Substitutions in a minibinder against a TlpA family protein disulfide reductase

The target is a TlpA family protein disulfide reductase from a Planctomycetales bacterium.

Target sequence: MPRVRLAHFLLLLVAIAVGCGRSEPPTVPLPLGSVLPPLSAQGWINGPPPEASDLRERAVVIVAWAYWCAPCLQEMPQLVNIQQELSELPVQFIALTAVEEDGLEETRLQLVRHQVTWPNGYGAASSLKQLGISAIPALMVFDRQGRLTWQGEYAQDLAEAIQAAMAE

Starting binder sequence: DDLDDWLAFARRVLIAEMRRSGLDPSFAERLWQNVEYELERNPDDLDERVVRRIVRRVVRRYARFRESLYGHRPRAQ

Here is the predicted structure of the unmutated complex.
Amino acid sequence: MPRVRLAHFLLLLVAIAVGCGRSEPPTVPLPLGSVLPPLSAQGWINGPPPEASDLRERAVVIVAWAYWCAPCLQEMPQLVNIQQELSELPVQFIALTAVEEDGLEETRLQLVRHQVTWPNGYGAASSLKQLGISAIPALMVFDRQGRLTWQGEYAQDLAEAIQAAMAE
Amino acid sequence: DDLDDWLAFARRVLIAEMRRSGLDPSFAERLWQNVEYELERNPDDLDERVVRRIVRRVVRRYARFRESLYGHRPRAQ
Repeated sequence: MPRVRLAHFLLLLVAIAVGCGRSEPPTVPLPLGSVLPPLSAQGWINGPPPEASDLRERAVVIVAWAYWCAPCLQEMPQLVNIQQELSELPVQFIALTAVEEDGLEETRLQLVRHQVTWPNGYGAASSLKQLGISAIPALMVFDRQGRLTWQGEYAQDLAEAIQAAMAE
Repeated sequence: DDLDDWLAFARRVLIAEMRRSGLDPSFAERLWQNVEYELERNPDDLDERVVRRIVRRVVRRYARFRESLYGHRPRAQ
């Protein structure tokens, strides 16, 4: 039997069920054109990101992930490849995770395993919330004026989105 | 095959665990991708206890992630 993604139909049936509690609050995506807010984290791996003045004229890629997120980890090699292919261009990757110090060892392990070199903020739930990120994986691209130009769940079209953001 | 039977069982367990945790059904596909990945790469033979453990762990981690963003969930009246 071919493995068809029929799970989408079964997962839709879950929406019919009357839960014992209320659903989670609605999430509002960050609108296109929104300004990149100051990023805060409990701490940083691979150094803190450049100061805001040093981010002028750079496209910024926000990577929202967690060490326990299998789809995030599956995508990491492609993110690293894209960053390396664009390494001559004015692009800054910045990763954020809500994982705190109690998951720091696991977080570092995944970054080393995948040879991730860009800044990673941990304990960054407040920044993820400010960015309107309510599920992971998530990717956001801000142009050289600090305006959101693209967001998605996976790296498909990320390279094109980064190049478009640099043209602004 | 035996993996397909375990995947079907795991989908049923996932639905039940999401309901207990109050997670919005719109996140089900993301949780399923996580569960499917772990089941396909589990080095031990699968059984009901292992499958339930994997599903519960994934649901618990995603629920904690959501809690870290929004704090306490609204209570039922």

All structures and substitution effects here are inferred from computer predictions, not measured.

1. Problem: Explain what Asn34→Arg does to the starting binder's predicted binding. Solution: It impairs it severely. Asn34, in helix 2, hydrogen-bonds to the backbone of target Ala70 and rests against Ala70 and Pro71. Arginine lies against target Pro71 and Tyr154 instead, and the binder shifts, with its Arg30 losing hold of target Ile136. The longer side chain probably cannot reproduce that short-range hydrogen bond. The starting design remains the running best.

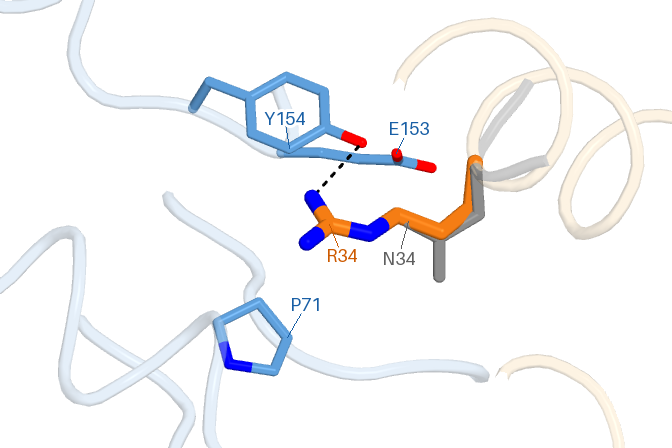
Asn34→Arg near target Pro71, Glu153 and Tyr154, with the old side chain overlaid in gray, the new one in orange and target residues in blue. Only one of the repeated predictions is pictured each time, with dashes for its possible hydrogen bonds; some don't hold up in repeat predictions, and the text doesn't count them.

2. Problem: Is Leu3→Glu/Arg30→Asn/Leu69→Glu predicted to improve binding, or is it a liability? Solution: It is a major liability, leaving no reliably modelled complex. Leu3, in helix 1, had no stable target contact. Arg30, in helix 2, formed a salt bridge with target Glu153 and hydrogen bonds to the backbone of Ala135, Ile136 and Pro137. Leu69, in helix 3, nestled against target Ala125, Leu128 and Ser134. Shortening the arginine and charging a largely nonpolar contact could both hurt, but this mutant cannot separate the causes.

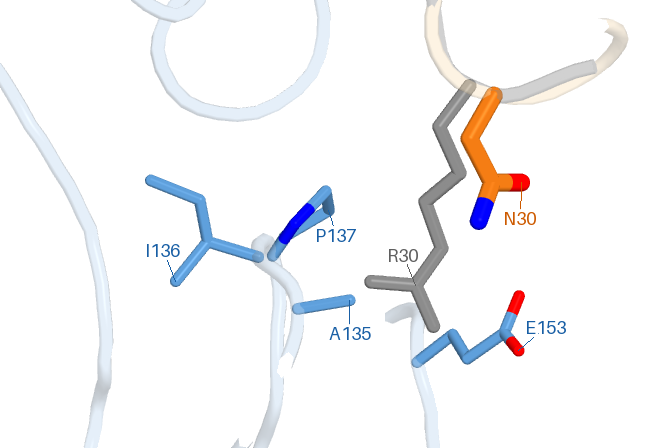
Arg30→Asn, superimposed on the earlier complex, with target Ala135, Ile136, Pro137 and Glu153.

3. Problem: Which direction does predicted affinity move with Asn34→Glu? Solution: Downward. Glutamate only grazes target Ile136, Pro137 and Tyr154, and the binder moves much as it did with arginine. A carboxylate cannot donate a hydrogen bond to the Ala70 backbone. Since both charges lose ground, asparagine's compact, neutral amide seems to be what suits this spot.

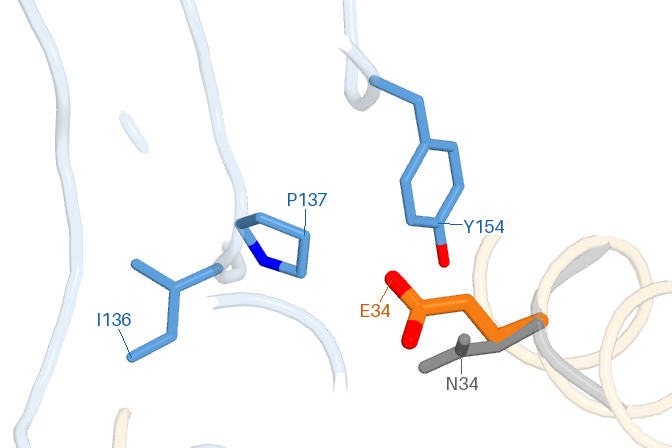
Asn34→Glu beside target Ile136, Pro137 and Tyr154.

4. Problem: Would the Leu69→Met mutant be a stronger or a weaker predicted binder? Solution: Much weaker, it seems. Methionine still meets target Ala125 and Leu128 but trades Ser134 for Lys129. The binder repositions, and its Arg30 loses the hydrogen bond to the target's Ala135 backbone. Hydrophobicity alone is apparently insufficient, and leucine's branched shape may seat helix 3 better.

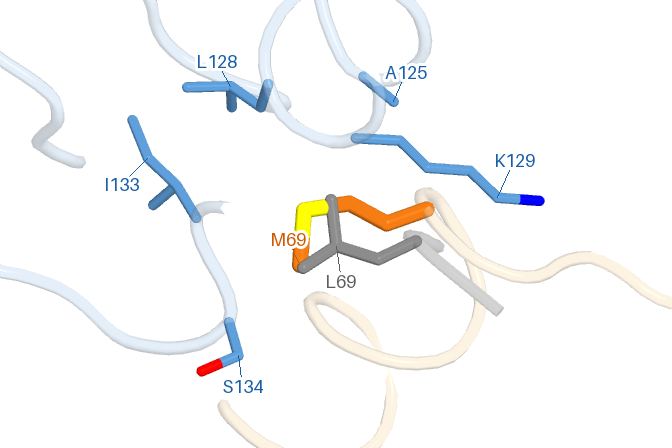
Leu69→Met among target Ala125, Leu128, Lys129 and Ser134.

5. Problem: Explain what Leu23→Arg does to modelled binding. Solution: It impairs it. This binder loop residue goes from brushing target Glu24 to forming a salt bridge with it, but the binder shifts and its Asn34 no longer rests against target Ala70. An exposed ion pair may be too little compensation for that disturbance.

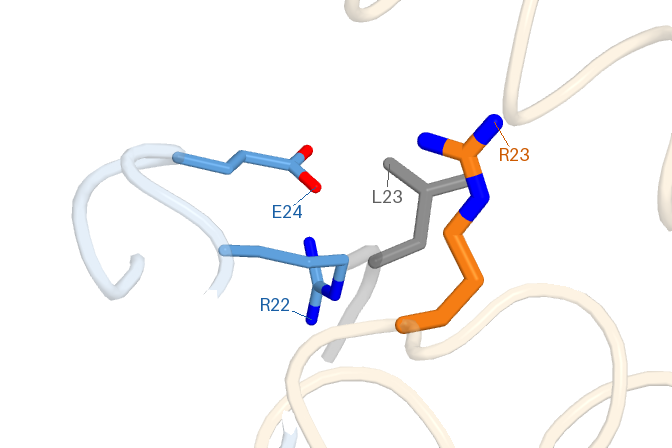
Leu23→Arg with target Arg22 and Glu24.

6. Problem: Does Arg73→Lys improve predicted binding, or is it a liability? Solution: Neither; it is about neutral. Arg73, in helix 4, only skims target Glu24, and lysine keeps the charge without any lasting contact. Binder Leu69 also loses contact with target Leu128, at no evident cost. The running best is unchanged.

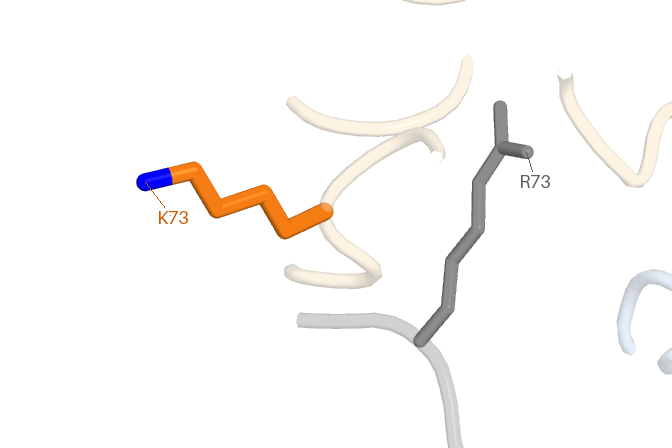
Arg73→Lys, with no target residue close enough to draw.

7. Problem: Which way does predicted affinity move with Asp1→Phe? Solution: It stays about where it was. Neither side chain engages the target from the binder's N-terminus, so the ring has no partner there. Binder Arg66 stops nestling against target Glu24, with little apparent effect.

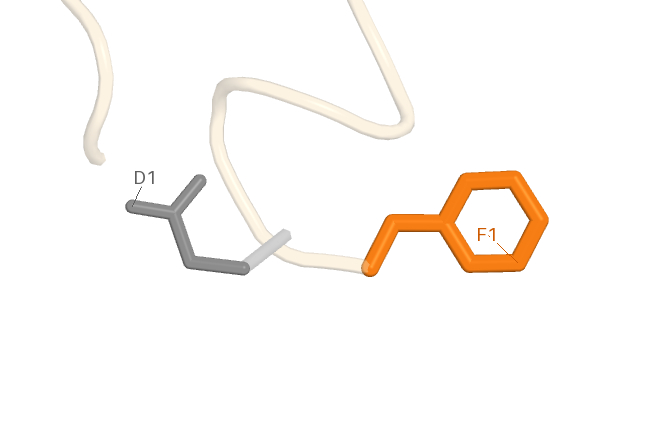
Asp1→Phe, with no target residue within drawing range.

8. Problem: Would the Ala76→Thr mutant be a stronger or a weaker candidate? Solution: Neither; it is predicted to be roughly equivalent. This helix 4 position makes no stable contact either way. Elsewhere, binder Arg64 gains a salt bridge to target Asp102, while Arg30 and Leu69 ease away from target Ile136 and Leu128, respectively. These changes may offset one another.

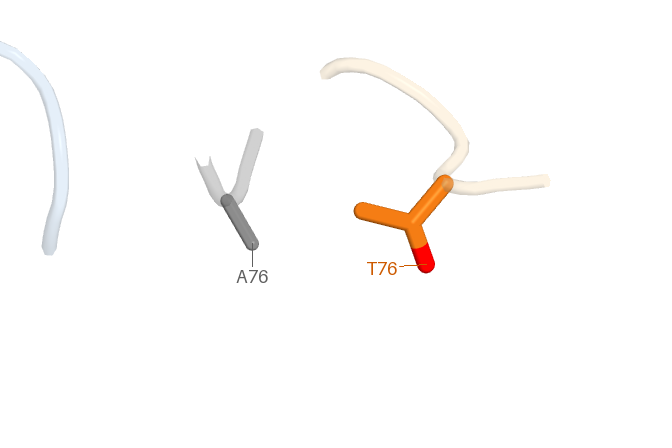
Ala76→Thr, with no target residue near enough to show.

9. Problem: Explain what Ala28→Leu does to predicted binding. Solution: It enhances it, and this mutant becomes the running best. Neither residue at this helix 2 position steadily touches the target. The binder settles differently, with Arg64 pairing with target Asp102 and Arg66 no longer lying against target Glu24. Both changes also appeared in neutral mutants, so the contacts do not explain the gain. Leucine may act indirectly, through the binder's own packing.

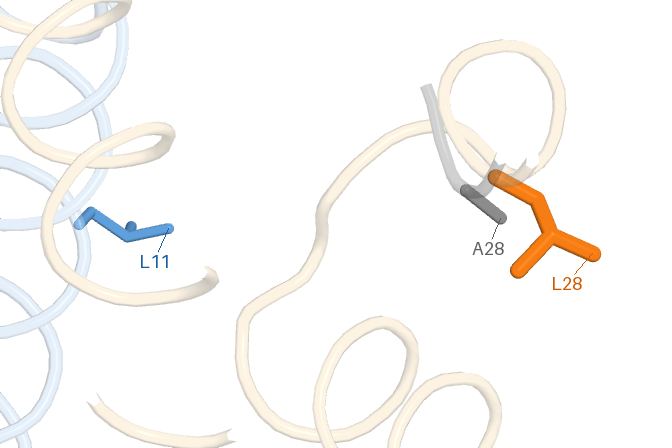
Ala28→Leu with target Leu11.

10. Problem: On this background, is Tyr62→Met predicted to help binding, or is it a liability? Solution: It is a serious liability. Tyr62, in helix 3, lies against target Trp68 and Ala135, whereas methionine loses Trp68 and only brushes Ser134 and Ala135. The binder shifts, breaking the hydrogen bonds from its Gln33 to target Tyr154 and from its Asn34 to target Ala70, though Asn34 finds Tyr154 instead. A flexible chain probably cannot replace the broad ring against tryptophan.

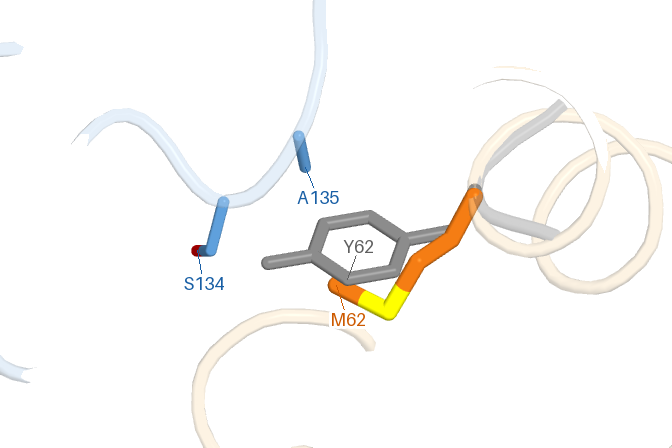
Tyr62→Met near target Ser134 and Ala135.

11. Problem: Which direction does computed affinity move with Arg61→His? Solution: Upward, and His61 joins Leu28 in the running best. Both side chains at this helix 3 position contact target Trp68, so no new partner explains the improvement. A compact ring may fit against the indole better than a long, flexible, charged chain does.

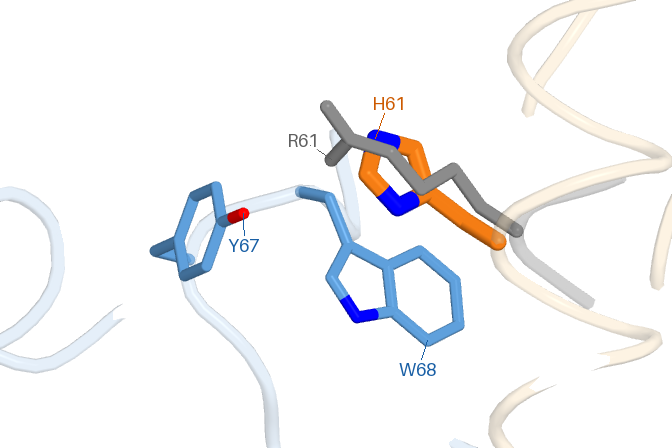
Arg61→His beside target Tyr67 and Trp68.

12. Problem: Would the His61→Tyr mutant be a stronger or a weaker predicted binder? Solution: Neither; it seems equivalent. Tyrosine keeps the contact with target Trp68 and also reaches Tyr67. Either ring apparently serves, and extra size brings no clear benefit, so His61 stays.

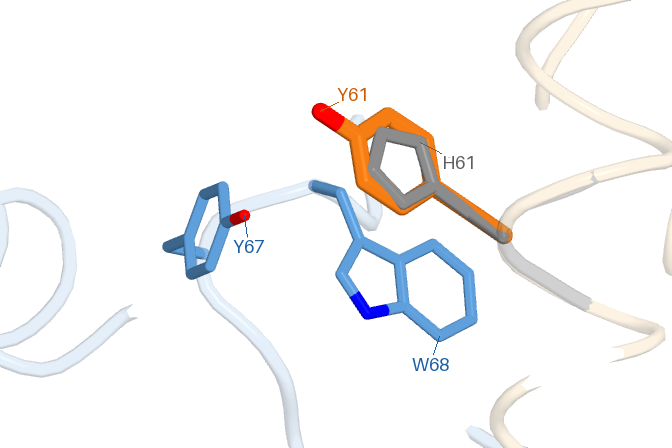
His61→Tyr beside target Tyr67 and Trp68.

13. Problem: Explain what Arg75→Gln does to modelled binding. Solution: It leaves it essentially unchanged. Neither residue has a regular target partner from this part of helix 4, so the positive charge seems dispensable. The running best retains arginine.

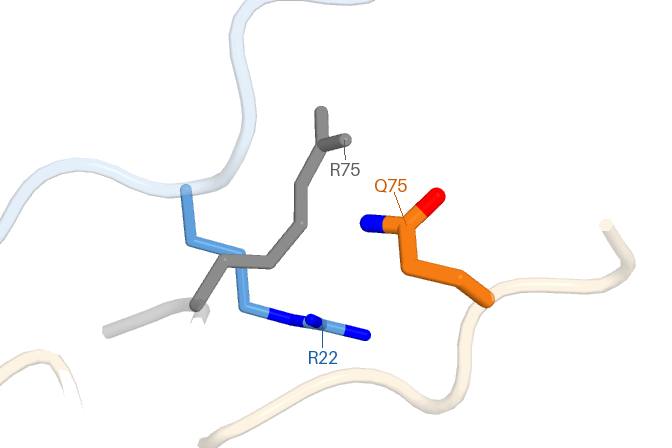
Arg75→Gln with target Arg22.

14. Problem: Does Glu29→Arg/Arg66→Ile/Pro74→Ala improve predicted binding, or is it a liability? Solution: It improves it, and all three substitutions enter the running best. In helix 2, Glu29 had no stable target contact, while Arg29 forms a salt bridge with target Glu153. In helix 3, Ile66 only grazes target Ser134, giving up arginine's hydrogen bond to that backbone and its salt bridge to Glu24. Position 74, in helix 4, stays off the interface. The binder shifts, and its Tyr62 gains a hydrogen bond to the target's Ile136 backbone. Charge matching near Glu153 is a plausible contributor, but no single substitution can be credited.

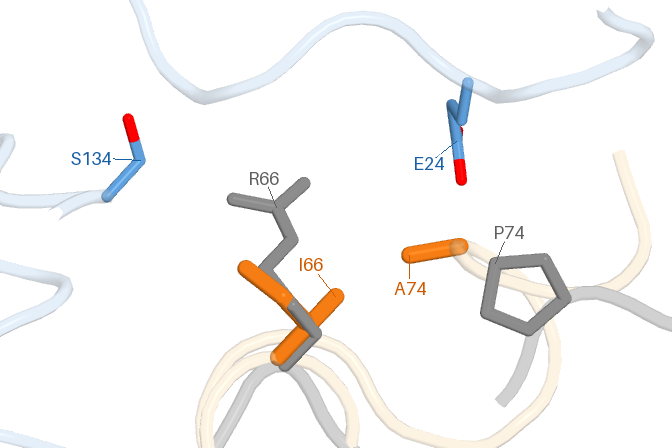
Arg66→Ile and Pro74→Ala with target Glu24 and Ser134.

15. Problem: Which direction does predicted affinity move with Ala76→Tyr? Solution: Nowhere to speak of. Like alanine and threonine, tyrosine finds no lasting target contact here, which suggests that size matters little at this position. Ala76 stays.

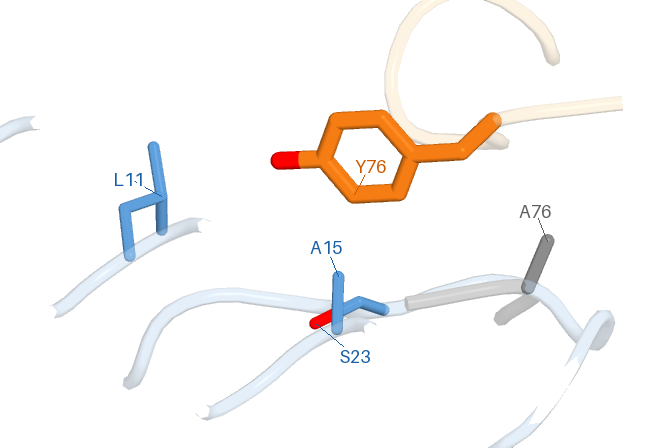
Ala76→Tyr with target Leu11, Ala15 and Ser23.

16. Problem: Would the Tyr70→Phe mutant be a stronger or a weaker candidate? Solution: Neither; it is predicted to be about equal, so Tyr70 stays. This helix 3 tyrosine hydrogen-bonds to target Thr27 and leans on Lys129 and Ser134. With the binder repositioned, phenylalanine rests against Thr27 and Lys129. The hydroxyl therefore seems optional.

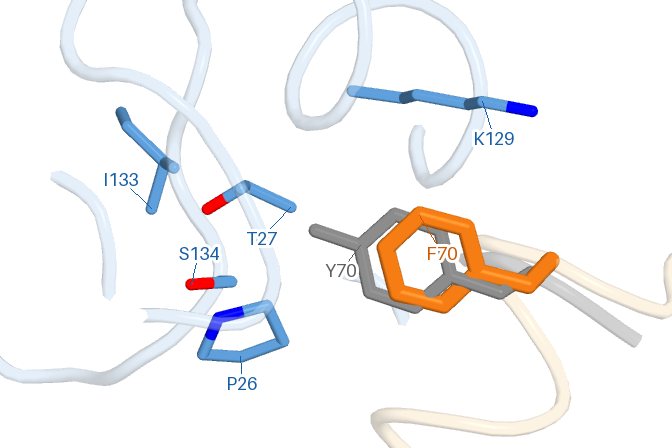
Tyr70→Phe among target Thr27, Lys129 and Ser134.

The best design overall is mutant 14, carrying Ala28→Leu/Glu29→Arg/Arg61→His/Arg66→Ile/Pro74→Ala. Its interface is confidently modelled, and it is predicted to bind far better than the starting design.

Final binder sequence: DDLDDWLAFARRVLIAEMRRSGLDPSFLRRLWQNVEYELERNPDDLDERVVRRIVRRVVRHYARFIESLYGHRARAQ

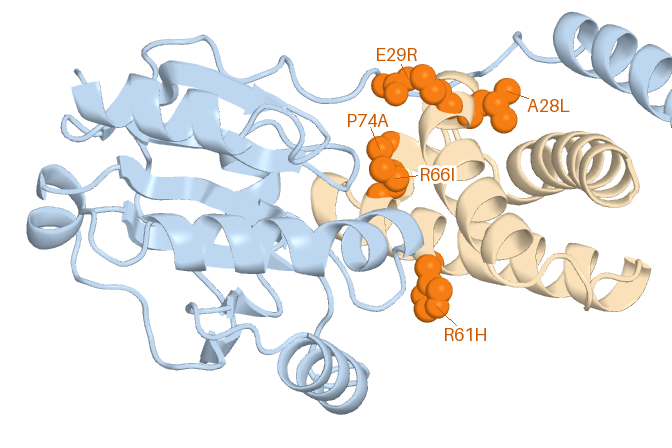
The final complex, with the target in pale blue, the binder in pale orange and the side chains changed from the start as orange spheres.

The predictions favor an interface carried by binder helices 2 and 3. On helix 2, they favor a small, neutral hydrogen-bond donor, Asn34, at the target's Ala70 backbone. The best design also sets Arg29 and Arg30 against target Glu153, with Arg30 bonding to the Ile136 and Pro137 backbone, although neither arginine was tested alone. Leu28 helps without a stable target contact.

On helix 3, the predictions favor rings around target Trp68: histidine or tyrosine at position 61 and tyrosine at 62, alongside Phe65, which was never varied. Branched Leu69 suits the target's Ala125/Leu128 patch, and position 70 accepts tyrosine or phenylalanine. They disfavor long, charged side chains at 34, methionine at 62 or 69, and arginine at 23 despite its salt bridge. Single substitutions at the N-terminus and in helix 4 make little predicted difference.